Researcher: The target is a CdiI immunity protein domain-containing protein from Microbacterium.

Target sequence: MTSDAVLSDAVFRYVGLDVSPLPGRHPERIQSSEERAEVEGIIARLDAVEPDETADDLFDWAEREVDRLLATGPDLNAQAREALVSLLSFTWR

Starting nanobody, numbered sequentially along the chain: QVQLQESGGGLVQAGGSLRLSCAASGNISRNDVMGWYRQAPGKERELVAGIMGGSHGLYADSVKGRFTISRDNAKNTVYLQMNSLKPEDTAVYYCAVGTNPRGSGFTDFDYWGQGTQVTVSS

The predicted pose of the binder on its target:
């Protein structure tokens, strides 16, 4: 069972914000297959979110959607949350 | 197509400040990543700071607390406020914009400026 701290680090490394301001999808940076599957499950939920074309700011919209997603999921730290927000908003640019 | 116009470089004494600007024009969104890289002679280009959306900044450890990145989304302009400058900050500073969410690399910025020289004297 992956702890919230370990999962948060895996999310951050998956998105790649430890080495670049460009959010991305880097499953190869997660060595444990269990951790990778958990992160990819989170990413799949993120990818199911449809953009709100009426949103004034895609970043603000992404924050709200990530917070909704995480309310029923693992307790990720601020760094991992920020990585998911960046990835979602950049994906729908 | 995005064009980048850098300004604000120059010569400054150690401990001084400079403010770099980079105006982006063309087909750009506020959700594109904008940032600054630098390259000193004989060294590889390195990240200085990056920003998306307006307030979400990432900084290299060597500049944390001294440099501040900001972005004016209405003008599609990114700024780098550089305080407490050291001779080690001497480099050509490049503005970069990332617009491709399908990129797989860590430095897959689509557009780069021509660079502006920052020289910090002792």
């Amino acid at each position: 069972m992956t702890s919230d701290a370990v999962l948060s680090d895996a999310v951050f490394r998956y998105v790649g914000l430890d080495v670049s301001p460009l959010p991305g999808r880097h499953p190869e940076r997660i060595q444990s297959s269990e951790e990778r599957a958990e992160v990819e499950g989170i990413i799949a939920r993120l990818d199911a979110v449809e953009p709100d074309e009426t949103a004034d700011d895609l970043f603000d919209w992404a924050e709200r959607e990530v917070d909704r997603l995480l309310a029923t999921g693992p307790d990720l730290n601020a760094q991992a949350r920020e990585a998911l927000v960046s990835l979602l908003s950049f994906t729908w640019r | 197509q995005v064009q980048l116009q850098e300004s604000g470089g120059g010569l400054v004494q150690a401990g001084g400040s400079l403010r770099l600007s980079c105006a982006a024009s063309g087909n750009i969104s506020r959700n594109d990543v904008m940032g600054w890289y630098r390259q000193a002679p004989g060294k590889e280009r390195e990240l200085v700071a990056g920003i998306m959306g307006g307030s979400h900044g990432l900084y290299a450890d060597s500049v944390k607390g001294r440099f501040t990145i900001s972005r004016d989304n209405a003008k599609n302009t990114v700024y780098l406020q550089m305080n407490s400058l050291k001779p080690e900050d001497t480099a050509v500073y490049y503005c970069a914009v990332g617009t491709n969410p399908r990129g797989s690399g860590f430095t897959d910025f689509d557009y780069w400026g021509q660079g502006t020289q920052v020289t910090v004297s002792s």

Modeller: All structures and outcomes here are computed, with no experimental confirmation.

Researcher: I'm considering ordering a candidate with Pro101Arg and Phe109Leu. Is it predicted to bind better or worse than the starting design, our baseline?

Modeller: Far worse. In the binder's CDR3 loop, Pro101 rests against target Phe90, and Phe109 against target Pro21 and Leu22. The candidate has no reliable placement on the target. Losing proline's rigidity or the aromatic ring could matter, but the edits can't be separated.

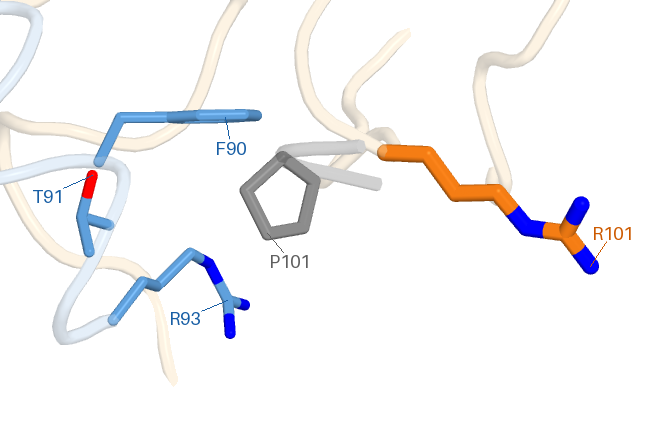
Pro101Arg near target Phe90, Thr91 and Arg93, with the old side chain gray, the new one orange and target residues blue. Here and below, any dashes link polar atoms that lie close in one sampled model; the discussion ignores those that don't recur across predictions.

Researcher: Would Asp32Glu with Pro101Ile change predicted binding?

Modeller: Yes, it comes out much weaker. Binder Asp32, in CDR1, forms a salt bridge with target Arg93. Glutamate keeps the charge but lengthens the reach, while isoleucine frees the backbone that proline restrains. With the binding arrangement now uncertain, either could be responsible.

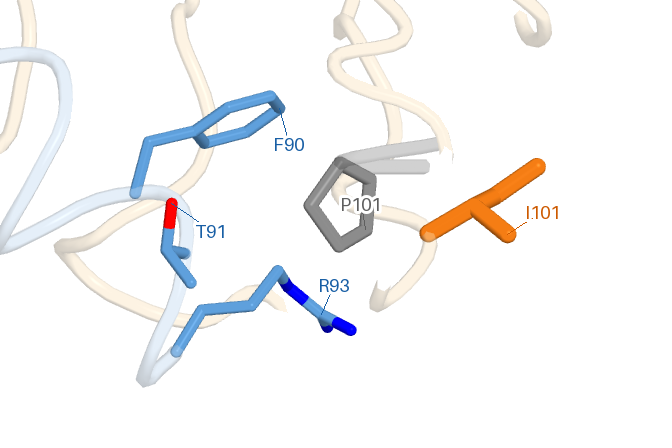
Pro101Ile laid onto the baseline pose, near target Phe90, Thr91 and Arg93.

Researcher: Could Arg30Ile with Val33Leu weaken the interaction?

Modeller: Yes, it is predicted to. In CDR1, Arg30 lies against target Asp57, and Val33 against target Pro21, Leu22 and Phe90. Isoleucine removes a positive charge beside an acid, and leucine may crowd the hydrophobic patch. Both explanations are tentative, since no dependable pose emerges.

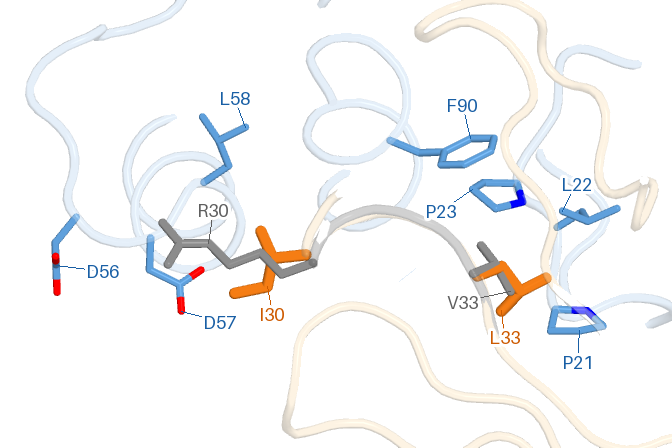
Val33Leu and Arg30Ile laid onto the baseline pose, near target Pro21, Leu22, Asp57 and Phe90.

Researcher: True or false: Leu58Trp, Tyr59Phe and Ser104Thr together change binding very little.

Modeller: False; predicted binding improves, and this becomes the baseline. In CDR2, binder Leu58 contacts target Ser20 and Pro21. Tryptophan keeps both, adds target Val19 and hydrogen-bonds to the target's Leu17 backbone. Binder position 59 makes no consistent contact either way, and CDR3 position 104 still only grazes target His26. Binder Phe106 and Phe109 lose some packing. The larger ring with its hydrogen-bond donor is a plausible contributor, though it isn't tested alone.

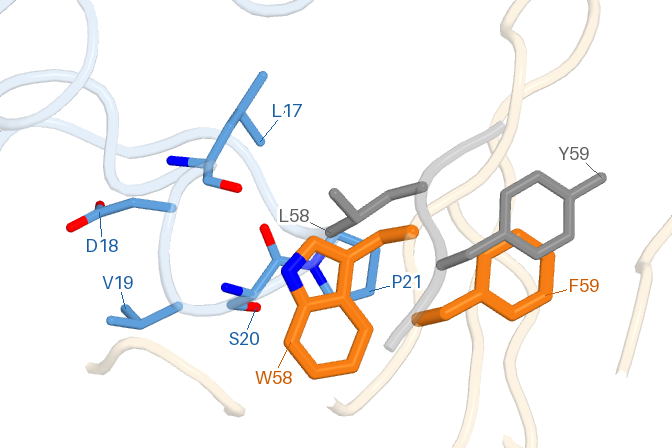
Leu58Trp and Tyr59Phe, with target residues Leu17 through Pro21.

Researcher: If I order Asn31Leu, should I expect better or worse binding?

Modeller: Worse, by the prediction. Either side chain at this CDR1 position meets target Leu58, Ser89 and Arg93, so the contacts don't explain the drop. Perhaps a polar amide suits those partly polar surroundings better.

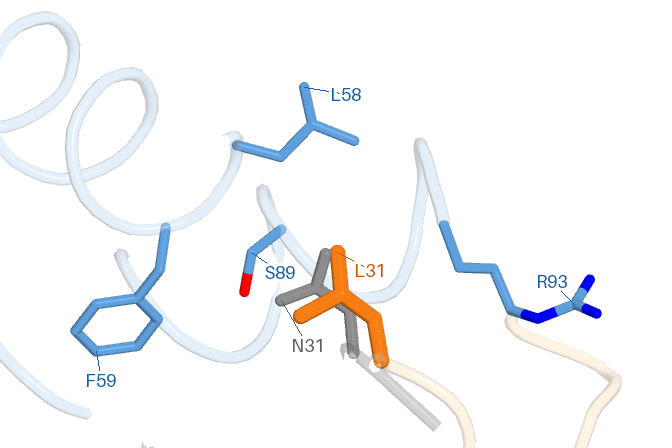
Asn31Leu beside target Leu58, Phe59, Ser89 and Arg93.

Researcher: Would Trp58Leu with Pro101Val bind any differently?

Modeller: Yes, far more weakly in the model, with no trustworthy pose. The edits remove the tryptophan that hydrogen-bonds to target Leu17 and the proline lying against target Phe90 and Thr91. The starting design holds a pose with leucine at 58, which casts suspicion on the proline edit without proving it.

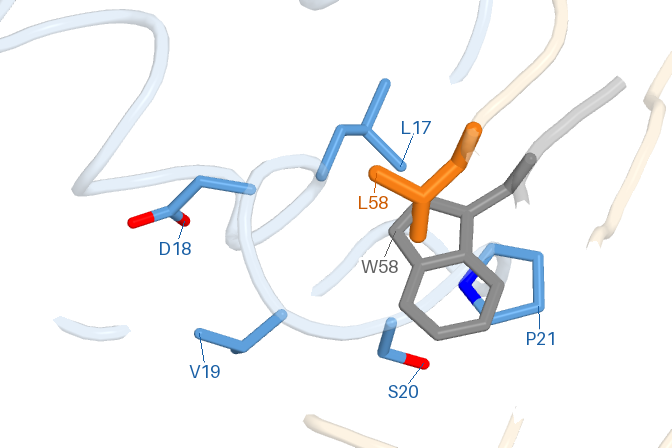
Trp58Leu, with target residues Leu17 through Pro21.

Researcher: Could Asn31Leu with Thr99Val weaken binding?

Modeller: Yes, the predicted loss is large. Binder Asn31 and CDR3's Thr99 both meet target Arg93, the latter through a backbone hydrogen bond. Valine has threonine's shape without its hydroxyl. Asn31Leu alone costs less and keeps its contacts, whereas this pair has no clear placement, so valine seems to add to the damage in this combination.

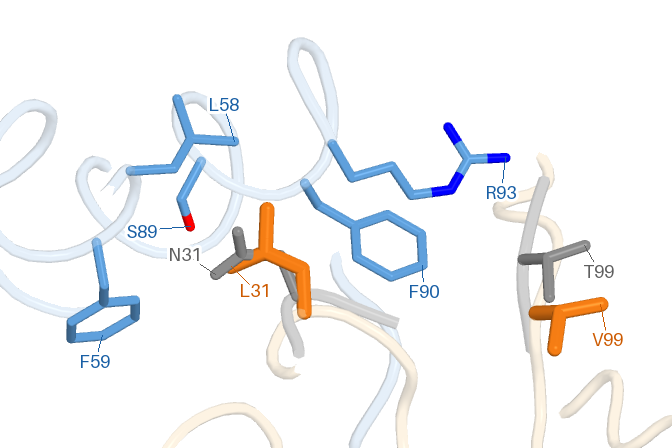
Asn31Leu and Thr99Val near target Leu58, Ser89, Phe90 and Arg93.

Researcher: True or false: Ile51Leu, Thr99Asp and Phe106Tyr leave binding nearly unchanged.

Modeller: False; predicted binding deteriorates sharply. CDR2 position 51 stays at the edge of target Pro21. Asp99 keeps the backbone bond to target Arg93 and adds a salt bridge, but binder Asp32 loses packing there. In CDR3, Tyr106 gives up phenylalanine's contacts with target Gly16 and Arg29, while gaining packing on target Ser20. Smaller gains elsewhere include binder Arg30 reaching target Phe59. An extra salt bridge evidently doesn't guarantee improvement.

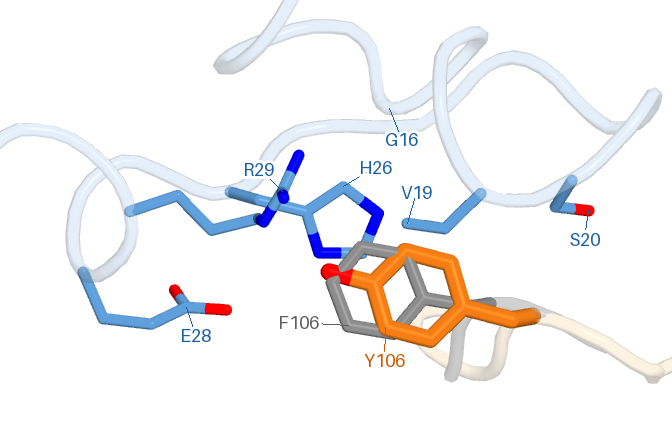
Phe106Tyr among target Gly16, Val19, Ser20, His26 and Arg29.

Researcher: Is a candidate with Arg30Gln, Pro101His and Phe106Thr a better or worse order?

Modeller: Worse; expected binding drops. Neutral Gln30 loses arginine's salt bridge to target Asp57. His101 comes away from target Phe90 and Thr91, and little Thr106 keeps none of the ring's contacts around target Val19 and His26. Binder Thr99 also releases target Arg93. Binder Asn100 picks up backbone bonds to target Phe90 and Thr91, apparently too little compensation.

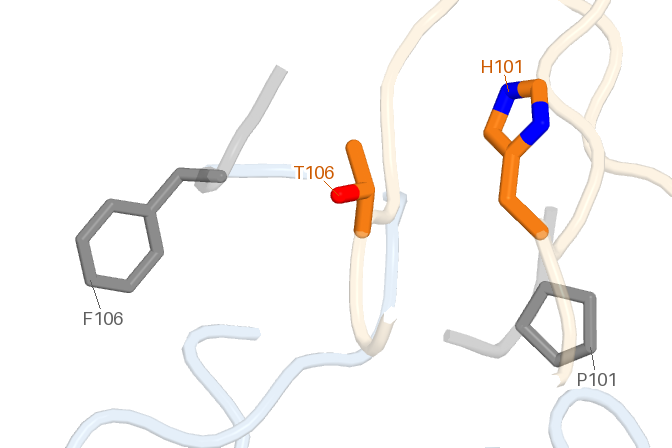
Phe106Thr and Pro101His, with the old binder laid onto the new pose and no target residue near enough to draw.

Researcher: Would Gly54Arg with Asp108Glu make any difference?

Modeller: No, essentially none is predicted, so the baseline stays. In CDR2, Gly54 only brushes target Phe59, while arginine forms salt bridges with target Asp57 and Asp60. CDR3 position 108 remains marginal to target Leu22. The cost of desolvating the charges and ordering a flexible arginine may cancel the gain.

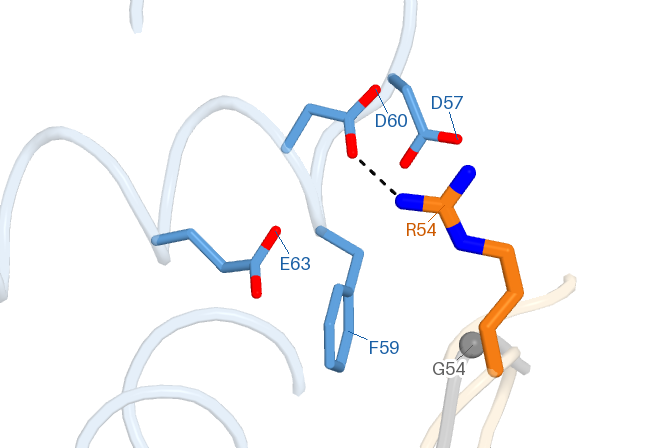
Gly54Arg near target Asp57, Phe59, Asp60 and Glu63.

Researcher: Could Arg30His with Thr107Ile weaken the interaction?

Modeller: Yes, greatly, and the model cannot place the binder with confidence. Histidine is shorter than arginine and mostly neutral, a poor substitute in the salt bridge to target Asp57. CDR3's Thr107 only skims target Ser20 and Leu22, though isoleucine there might alter the loop.

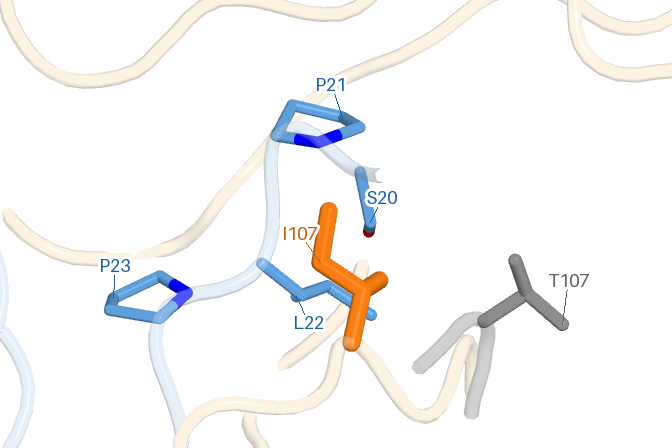
Thr107Ile laid onto the baseline pose, near target Ser20 through Pro23.

Researcher: True or false: Gly50Gln hardly affects binding.

Modeller: False; predicted binding falls steeply, and no convincing pose remains. Gly50, in CDR2, sits just within reach of target Pro21. Having no side chain may be its contribution, leaving room that glutamine would fill.

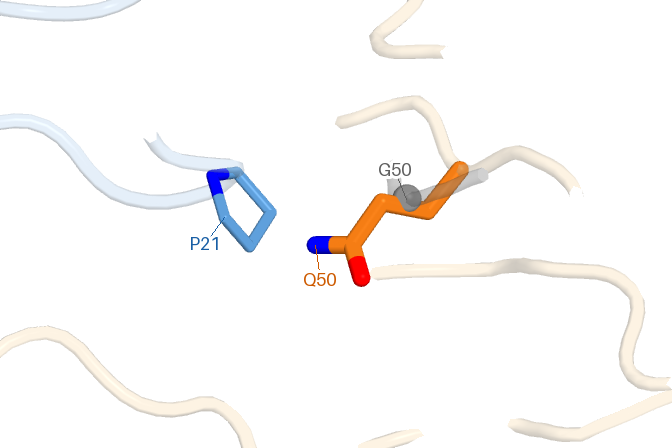
Gly50Gln beside target Pro21.

Researcher: Suppose I order Thr99Val with Phe109Asn. Better or worse?

Modeller: Far better in the prediction, making this the baseline. Val99 loses the backbone bond to target Arg93 and lightly touches target Leu22 and Phe90. Asn109 gives up most of phenylalanine's contact with that leucine. The whole pose shifts: binder Asn31 and Asp32 leave target Arg93, while framework Tyr37 packs against target Val19 and hydrogen-bonds to the backbone of target Leu17 and Ser20. The gain probably comes from this new seating. Thr99Val also appears in the poor candidate with Asn31Leu, so its effect may depend on its partner.

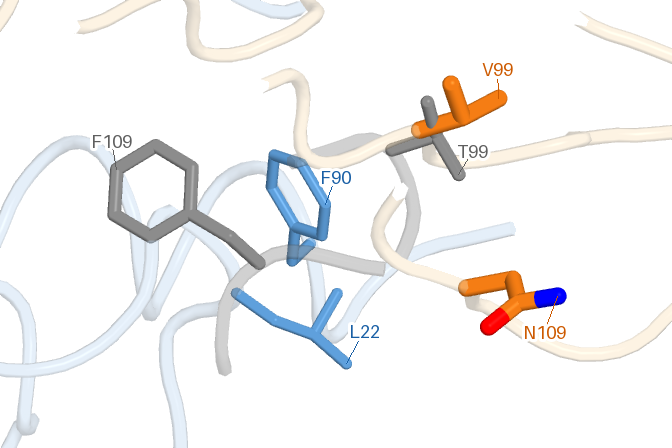
Thr99Val and Phe109Asn near target Leu22 and Phe90, with the old binder laid onto the new pose.

Researcher: Would Gly98Pro, Asn100His and Asp110Gln together alter binding?

Modeller: Yes, it is predicted to weaken. All three are in CDR3. Pro98 presses more closely on target Pro21, but framework Trp112 loses that contact. His100 drops asparagine's packing on target Phe90. Gln110 keeps aspartate's hydrogen bond to target Ser20 but loses its charge and its contact with target Leu22. No single edit can take the blame.

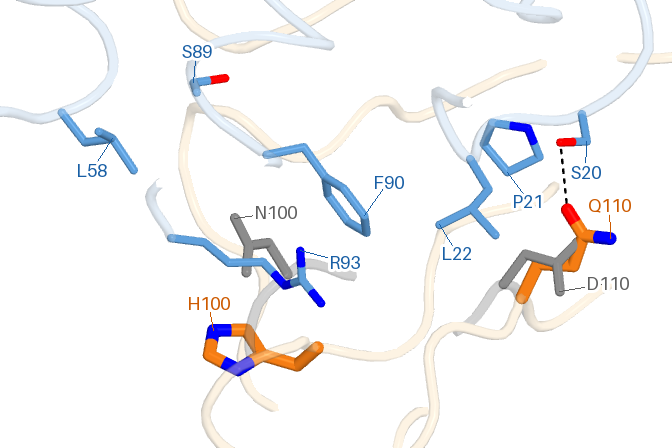
Asp110Gln and Asn100His, with target Ser20, Pro21, Leu22 and Phe90.

Researcher: Could Trp58Leu with Phe59Tyr weaken the interaction?

Modeller: Yes, these reversions bring a large predicted loss. In the shifted pose, binder Trp58 spans target Phe12, Leu17, Gln79 and Glu82; leucine reaches only Phe12 and Gln79. Binder Tyr59 gains a backbone hydrogen bond to target Gln79, which phenylalanine only grazes. The lost packing suggests this surface needs the broad ring.

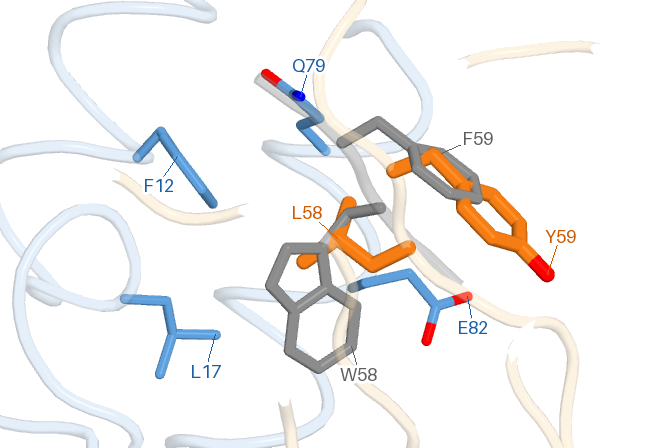
Trp58Leu and Phe59Tyr near target Phe12, Leu17, Gln79 and Glu82.

Researcher: True or false: Asp110Tyr changes binding very little.

Modeller: False; computed binding declines. Binder Asp110 hydrogen-bonds to target Ser20 and lies against target Pro21 and Leu22. Tyrosine retains only the leucine contact, probably because its bulky ring cannot put an acceptor where the carboxylate sits.

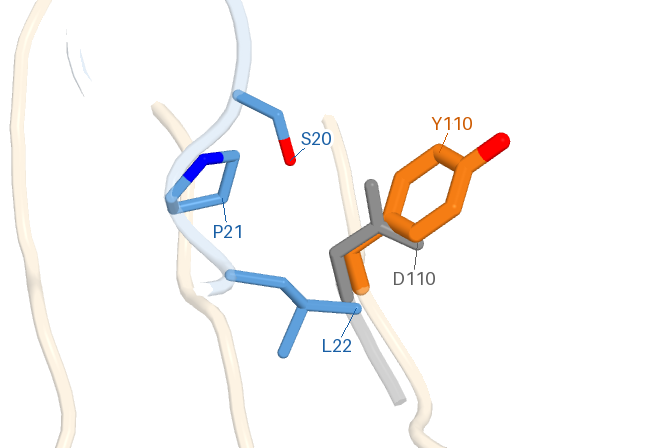
Asp110Tyr beside target Ser20, Pro21 and Leu22.

Researcher: Would ordering Asn31Phe, Asn100Asp and Thr107Tyr get me better or worse binding?

Modeller: Worse, the model predicts. Phe31 turns asparagine's glancing contacts into packing on target Leu58 and Phe59. Asp100 stays on target Phe90 and adds target Arg93, while binder position 107 has no lasting contact either way. These added contacts don't account for the decline.

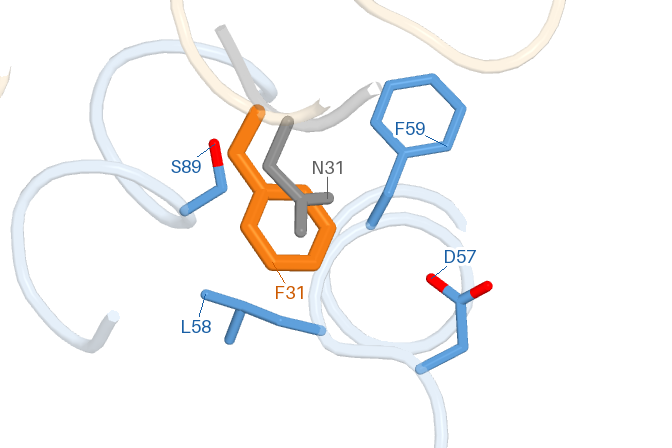
Asn31Phe near target Asp57, Leu58, Phe59 and Ser89.

Researcher: Would Asp110Glu bind any differently?

Modeller: Yes, more strongly in the prediction, and it becomes the baseline. Glutamate keeps the hydrogen bond to target Ser20 and the packing on target Pro21 and Leu22. Elsewhere, binder Arg30 gains packing on target Asp57, and framework Lys64 on target Gln79. The extra methylene may let the binder settle better while preserving the carboxylate that glutamine and tyrosine lack.

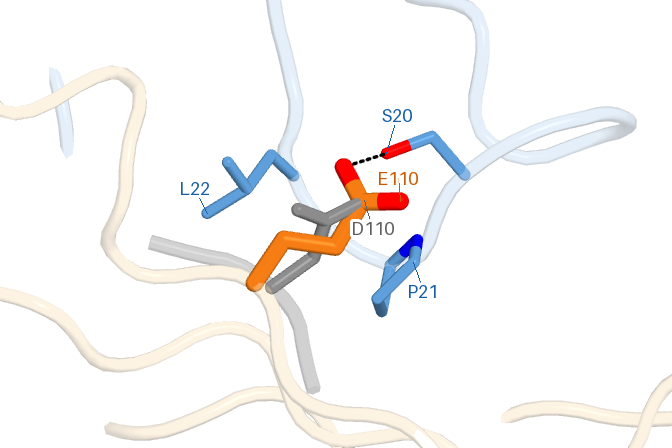
Asp110Glu beside target Ser20, Pro21 and Leu22.

Researcher: Which design is best overall?

Modeller: That last one, carrying Leu58Trp, Tyr59Phe, Thr99Val, Ser104Thr, Phe109Asn and Asp110Glu. It has a confidently modelled interface and is predicted to bind far better than the start.

Final sequence: QVQLQESGGGLVQAGGSLRLSCAASGNISRNDVMGWYRQAPGKERELVAGIMGGSHGWFADSVKGRFTISRDNAKNTVYLQMNSLKPEDTAVYYCAVGVNPRGTGFTDNEYWGQGTQVTVSS

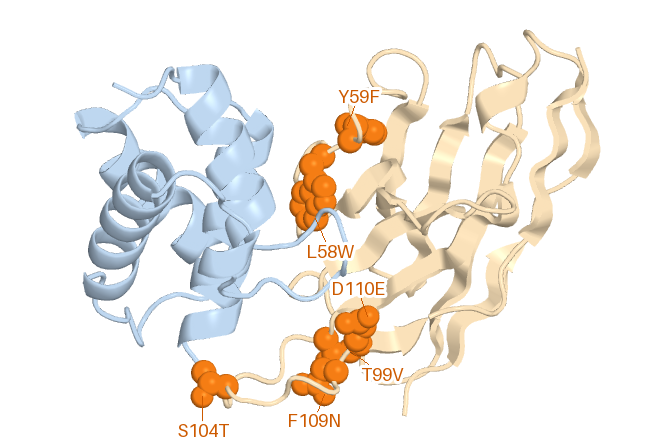
The final complex, with the target pale blue, the binder pale orange and side chains that differ from the start as orange spheres.

Researcher: What does this target want from a binder?

Modeller: The predictions favor a close fit around the target's loop from Leu17 to Leu22. Binder Tyr37 and Leu47 hydrogen-bond to its backbone, and Val33, Ala96 and Trp112 surround its Pro21. Binder position 110 does best with an acid that reaches target Ser20, glutamate ahead of aspartate, and position 58 with a broad aromatic against target Phe12, Leu17, Gln79 and Glu82.

Further along, binder Met52 and Asn100 cover target Phe90, Asn31 bonds to the target's Phe59 backbone, and Arg30 supplies positive charge to target Asp57 and Asp60. Binder Val99 and Asn109 are favored as a pair, apparently for the pose they allow.

The predictions disfavor glutamine at binder position 50, leucine at 31 and tyrosine at 110. Replacing binder Arg30 or Pro101 also fares badly, though always alongside other edits and only in the earlier pose. Added salt bridges or hydrophobic contacts don't reliably improve predicted binding; how the whole binder sits seems to matter more.